Sequence variants of a minibinder against the sulfurtransferase complex subunit TusB

Target, TusB from Acinetobacter: MSEKTLYLVQSHFANTQSALSKLNQISTQQDSIVLMGDAVLAADSVQLKNTTQLYMLENDAELFASQPHTDIKIINYAEFSDLVLSFQRCISLK

Starting minibinder, 65 residues: NPIEEFDFNLPPRERLIDVIRLMIFWIELIVETFPGDPEKILKYLSAVAEKFMPKIKETIKEILN

The predicted pose of the binder on its target:
């Protein structure tokens, strides 16, 4: 049964690597990830290498003048609402 | 354990609760993100309401049928 989950990574900077490690263990290729707040600083993490659907809010993306990858989709808050409602489940990791 | 889950595959009564919880989570996030910017807060809240309303109506119809 294919069930797609949207993960919101809202962890404080000190906890982001732990959150990404947990996410790497539980996520599937049908899942998507939104990096939020301090978590955007881990956009280059090797733990995200296998993520095909990676997102960042435009407010948070402004903190990253030299972005590590071109595959990250930058979305506004209205697009974010559409994204969340297109998934069967949404999980916030703090 | 800082995990919060919103599941849209639950039976319709429980699903409605999670949809509303997600909407409240969104409202709190918007207010927290844009302190002192009432125009942006109102714009985003309007967008959230517009996107969530069909999901809420659909779920209520399932409960009543």
């Amino acid at each position: 049964m294919s069930e797609k989950t949207l993960y919101l990574v809202q962890s404080h900077f000190a906890n982001t690597q732990s959150a990404l490690s947990k996410l790497n263990q539980i996520s599937t290729q049908q899942d998507s990830i939104v990096l939020m707040g301090d978590a955007v600083l881990a956009a280059d993490s090797v733990q995200l290498k296998n993520t095909t659907q990676l997102y960042m809010l435009e407010n948070d993306a402004e903190l990253f003048a030299s972005q590590p990858h071109t595959d990250i989709k930058i979305i506004n808050y209205a697009e974010f609402s559409d994204l969340v409602l297109s998934f069967q489940r949404c999980i916030s990791l703090k | 354990n800082p995990i919060e889950e919103f599941d849209f595959n639950l039976p319709p009564r429980e699903r409605l609760i999670d949809v509303i919880r997600l909407m409240i989570f969104w409202i709190e996030l918007i207010v927290e993100t844009f302190p002192g910017d009432p125009e942006k807060i109102l714009k985003y809240l309007s967008a959230v309401a517009e996107k969530f309303m069909p999901k809420i109506k659909e779920t209520i119809k399932e409960i009543l049928n």

The site combined a target strand, R89 to L93, with a neighbouring surface formed by M36, N59 and the helix bearing Y77 to L85. In the starting model, the binder's strand paired with the target strand through backbone hydrogen bonds, and its two helices covered the adjacent surface. All structures and binding effects described here were computational predictions, not measurements. Each design was made from, and compared with, the best one so far, called the parent.

1. The first design changed F to W at position 6, F to S at position 8 and L to R at position 22. From the strand, the following loop and the first helix, the original residues touched target C90, Q88 and V84, respectively. The predicted effect was strongly negative. No reliable bound structure emerged, so the cause was uncertain, though a charge beside the nonpolar target V84 may have contributed.

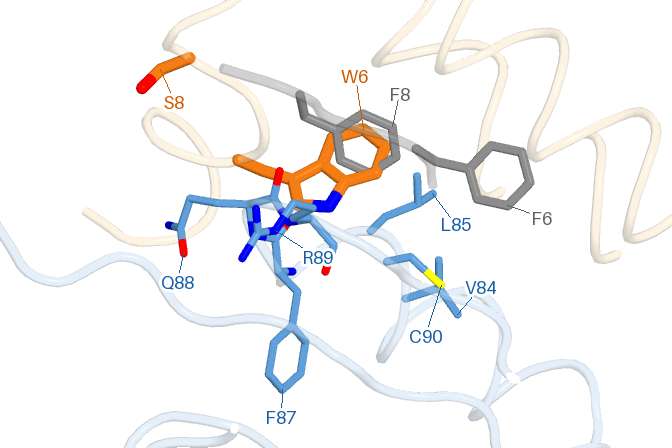
F to W at position 6 and F to S at position 8, overlaid on the parent's pose near target Q88 and C90, with old side chains gray, new ones orange and target residues blue. Only one of the repeated predictions is pictured each time, with dashes for its possible hydrogen bonds; the discussion ignores those that don't recur across predictions.

2. L to Y at position 29 replaced a first-helix residue that rested against target M36. This was predicted to boost binding greatly, and the design became the parent. The tyrosine still met target M36, reached L57 and hydrogen-bonded to D60. Its ring and hydroxyl probably suited a patch where nonpolar surface bordered an acidic group.

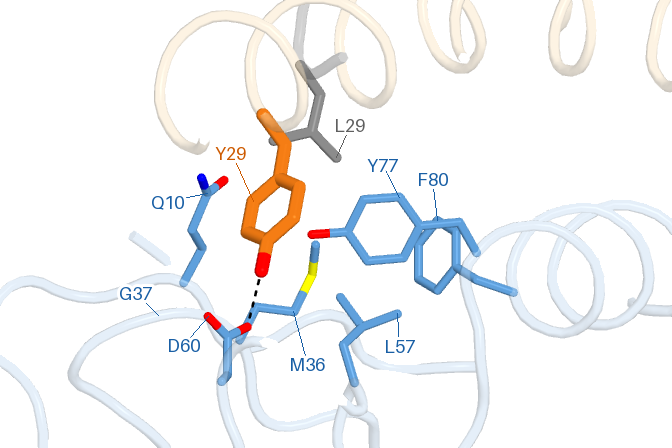
L to Y at position 29, with target M36, L57 and D60.

3. W to L at position 26 removed a first-helix indole that contacted target M36, L57, Y77 and F80 and hydrogen-bonded to S81. Predicted binding was about the same, and the parent was retained. Leucine touched only target F80, but binder Y29 gained contact with target Y77 and a hydrogen bond to the G37 backbone, which may have compensated.

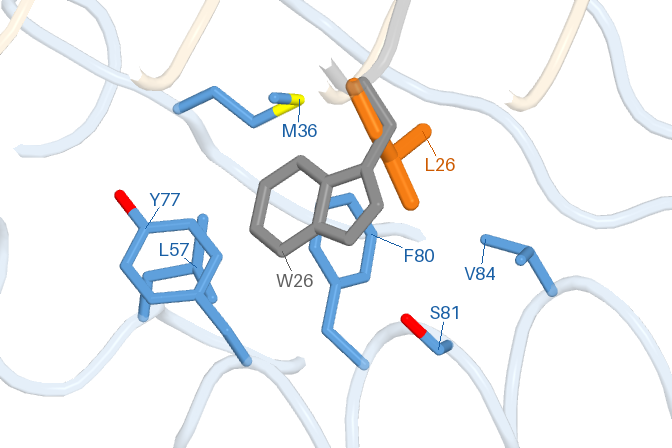
W to L at position 26, with target M36, Y77, F80 and S81.

4. I to V at position 30 shortened a first-helix side chain lying against target Y77. The mutation was expected neither to help nor to hurt and was not kept. Valine still reached that ring, suggesting that the extra carbon of isoleucine mattered little.

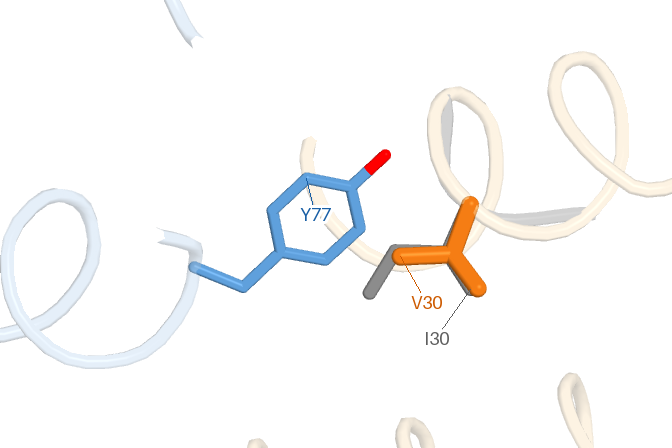
I to V at position 30, beside target Y77.

5. F to Y at position 8 added a hydroxyl to the loop residue that lay against target Q88 and shared a backbone hydrogen bond with it. The design was predicted to bind far worse. Tyrosine kept both interactions, touched target F87 and R89 and hydrogen-bonded to the V84 backbone, while binder E5 and K55 lost their packing with target R89 and L85, respectively. The contacts did not readily explain so large a drop, although burying the hydroxyl may have been costly.

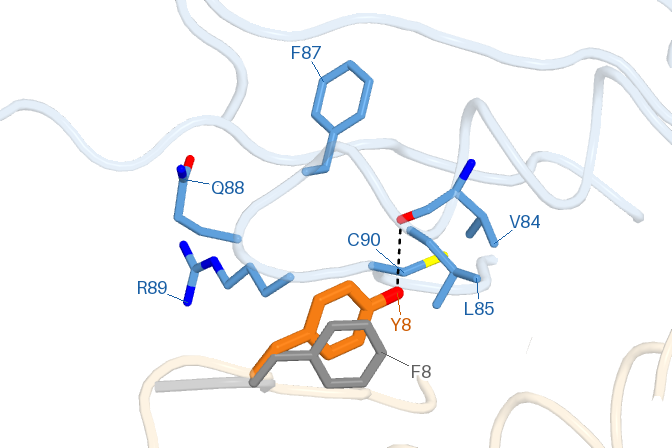
F to Y at position 8, with target V84, F87, Q88 and R89.

6. E to T at position 5 replaced a strand residue that contacted target R89 and I91 and formed a salt bridge with R89. The predicted effect was positive, making this design the parent. Threonine touched both residues without the salt bridge. As a β-branched residue, it may have favored the extended shape needed for strand pairing.

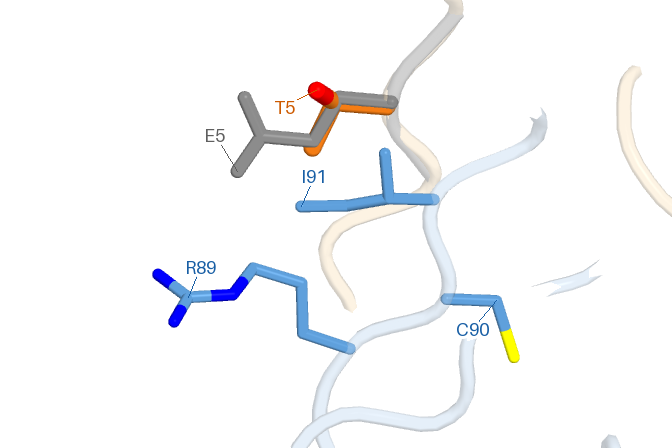
E to T at position 5, with target R89 and I91.

7. The first helix received L to A at position 22, F to H at position 25 and W to L at position 26. In the parent, L22 touched target V84, F25 touched target L8, Q10, M36, S92 and K94, and W26 made the contacts given for design 3. The result was expected to be a stronger binder, and all three mutations were carried forward. A22 made no lasting target contact, H25 hydrogen-bonded to target Q10 and S92, and L26 met target F80 and V84. Binder Y29 again bonded to the backbone of target G37. Histidine plausibly suited its polar neighbours, but its effect was not separated from the others, and the position 26 mutation alone had been neutral in an earlier parent.

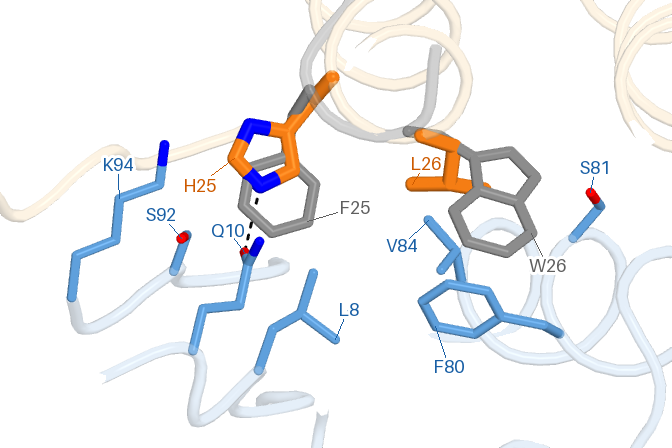
F to H at position 25 and W to L at position 26, with target Q10, F80, V84 and S92.

8. This design combined V to L at position 19, Y to F at position 29 and F to K at position 52. V19 only grazed target L85, while F52, in the second helix, covered target S81 and L85. Y29 contacted target M36 and Y77 and hydrogen-bonded to G37 and D60. The combination was predicted to diminish binding sharply, and the complex could not be modelled with confidence. Losing the tyrosine hydroxyl and placing a charge by target L85 were both plausible causes.

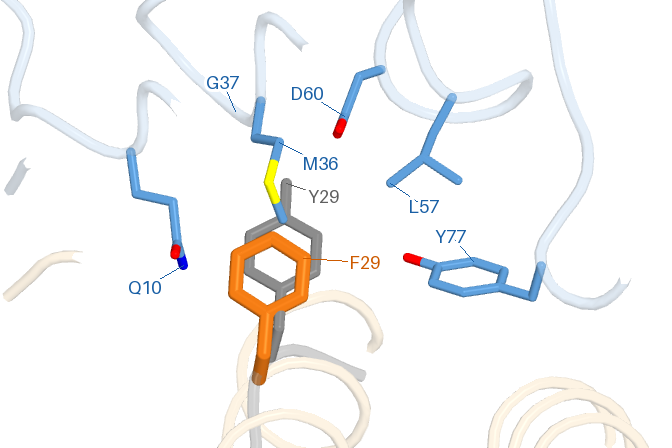
Y to F at position 29, overlaid on the parent's pose near target M36, G37, D60 and Y77.

9. N to H at position 9 altered a loop residue that hydrogen-bonded to target E3 and touched Q88. The predicted effect was neutral, so the parent stood. Histidine kept only the contact with target Q88, implying that the hydrogen bond was dispensable.

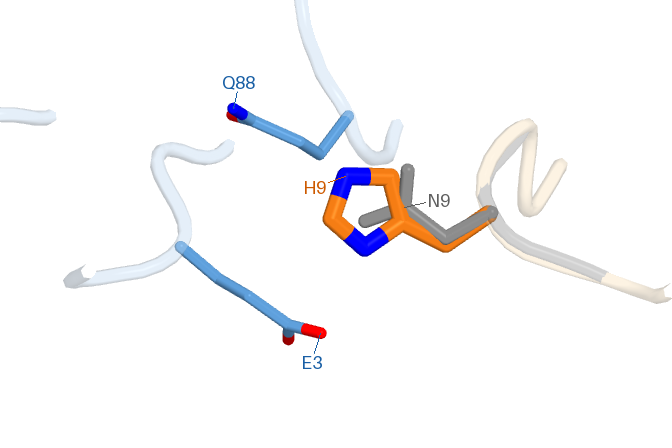
N to H at position 9, with target E3 and Q88.

10. F to V at position 6 changed a strand residue that both packed against target C90 and paired with its backbone. This design was expected to be a much weaker binder. Valine preserved the backbone bond but not the packing. Binder P2 also lost its hold on target K94, and binder H25 its bond to target S92, so the phenyl ring probably helped seat this whole stretch.

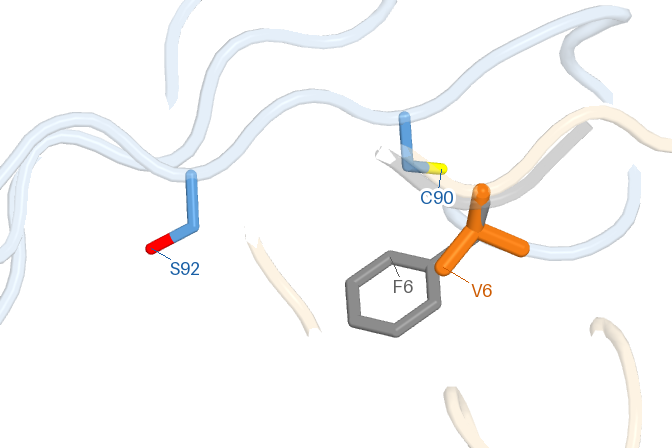
F to V at position 6, with target C90 and S92.

11. The mutations were E to K at position 4, F to I at position 34 and K to M at position 51. E4 paired with the backbone of target S92, and the loop residue F34 touched target N59 and Y77. K51, in the second helix, met target A78, S81 and D82, forming a salt bridge with the last. The design was predicted to bind worse. K4 kept the backbone bond but brought a like charge near target K94, I34 no longer reached target Y77, and M51 retained the packing without the salt bridge. Any of these could have contributed.

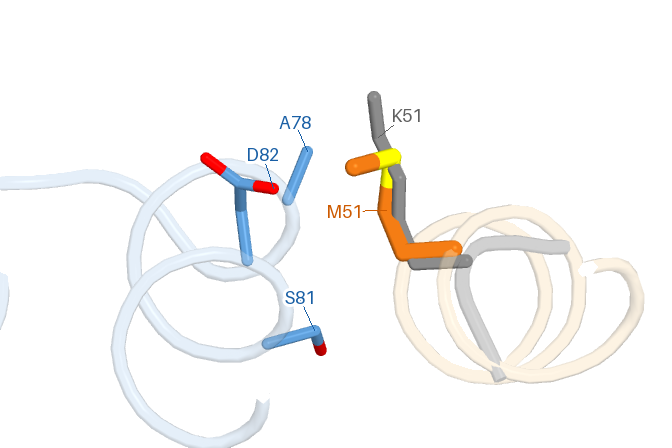
K to M at position 51, with target A78, S81 and D82.

12. P to H at position 2 replaced a residue near the N-terminus that leaned on target K94 and bonded to its backbone. Little change in binding was predicted, and the mutation was not adopted. Only the backbone bond remained, suggesting that the proline's packing added little.

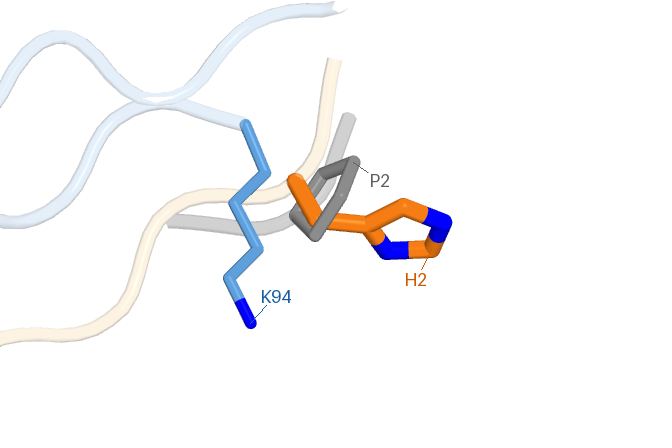
P to H at position 2, beside target K94.

13. I to K at position 3 put a charge on a strand residue that touched target L93. The design was expected to bind about as well as the parent, which was kept. Lysine contacted target I91 and L93, its aliphatic stem probably standing in for isoleucine.

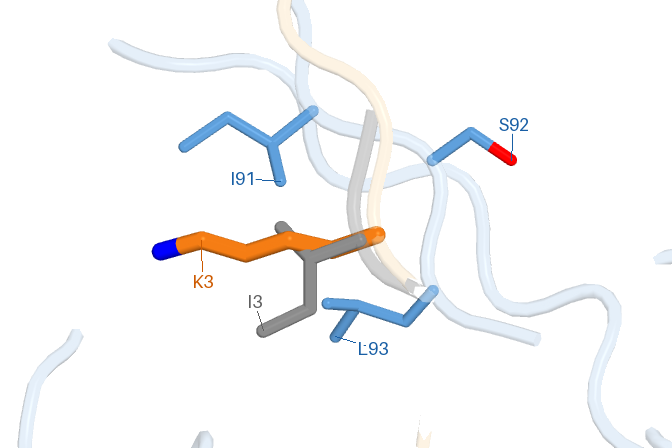
I to K at position 3, with target I91 and L93.

14. P to H at position 2 was joined by Y to N at position 44 and P to K at position 54. P2 engaged target K94 as before. In the second helix, Y44 hydrogen-bonded to target N59 and touched Y77, whereas P54 had no persistent target contact. The predicted effect was negligible, leaving the parent in place. H2 kept the backbone bond, N44 still touched target Y77, and K54 stayed off the interface. The bond to target N59 and the contact of binder L26 with target V84 were lost, apparently at little net cost.

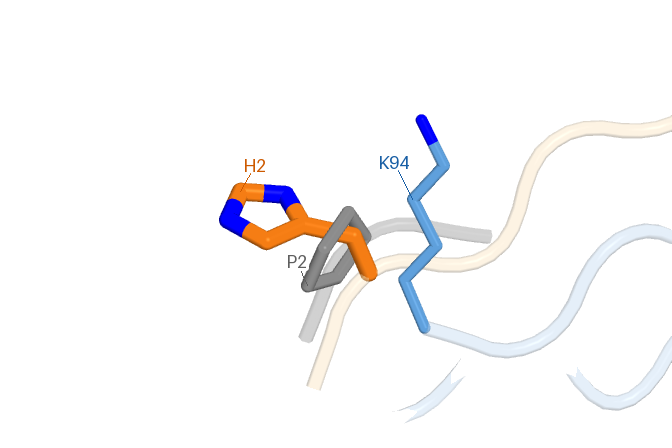
P to H at position 2 in design 14, beside target K94.

15. This design carried F to I at position 6, Y to N at position 29 and K to I at position 55. F6 lay against target C90, Y29 engaged target M36, G37, D60 and Y77, and K55, in the second helix, touched target L85. Together the mutations were expected to hurt binding severely. They yielded no dependable pose and could not be judged separately, though the loss of two aromatic rings was a likely cause in view of designs 2 and 10.

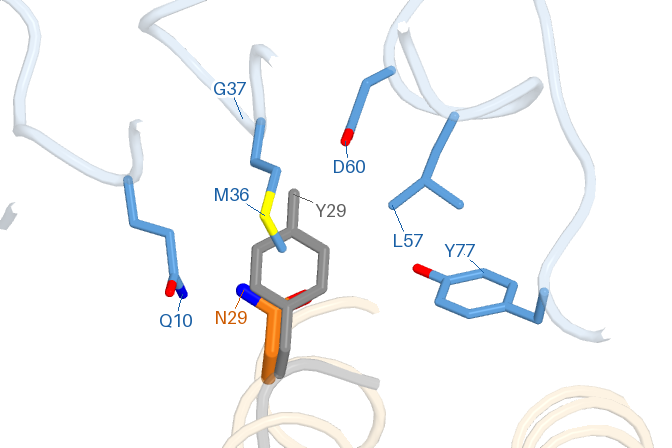
Y to N at position 29, overlaid on the parent's pose near target M36, G37, D60 and Y77.

16. E to N at position 4 was combined with F to L at position 34 and F to L at position 52. E4 bonded to the backbone of target S92, F34 touched target N59 and Y77, and F52 touched target S81 and L85. The predicted effect was negative. N4 maintained the backbone bond, but L34 lost steady contact with the target and L52 held only target L85. The smaller leucines may have covered the surface less well, although no mutation was tested alone.

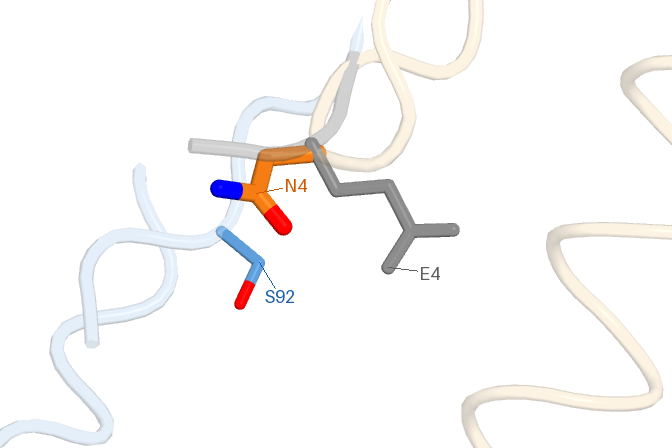
E to N at position 4, beside target S92.

Design 7 was the best overall, with a confidently modelled interface and far better predicted binding than the start. It carried E to T at position 5, L to A at position 22, F to H at position 25, W to L at position 26 and L to Y at position 29.

Its sequence: NPIETFDFNLPPRERLIDVIRAMIHLIEYIVETFPGDPEKILKYLSAVAEKFMPKIKETIKEILN

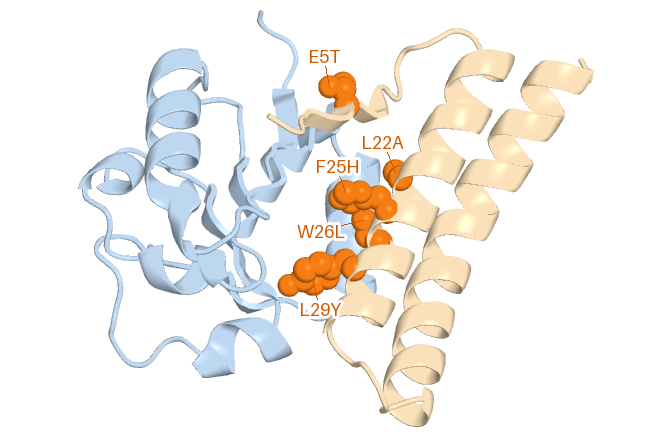
The final complex, with the target pale blue, the binder pale orange and side chains that differ from the start as orange spheres.

The predictions favored a binder whose backbone paired with target Q88, C90, S92 and K94, with phenylalanine at positions 6 and 8 and threonine over glutamate at position 5. In the first helix, the clearest preference was for tyrosine at position 29, offering a ring to target M36 and Y77 and hydrogen bonds to G37 and D60. Alanine at 22, histidine at 25 and leucine at 26 were favored as a set. Support for aromatic rings at 34 and 52, and for a lysine at 51 facing target D82, came only from combined mutations. Positions 2, 3, 9, 30, 44 and 54 tolerated the replacements tried. The predictions argued most directly against shrinking position 6 to valine or adding a hydroxyl at position 8, and more tentatively against positive charges at positions 4, 22 and 52.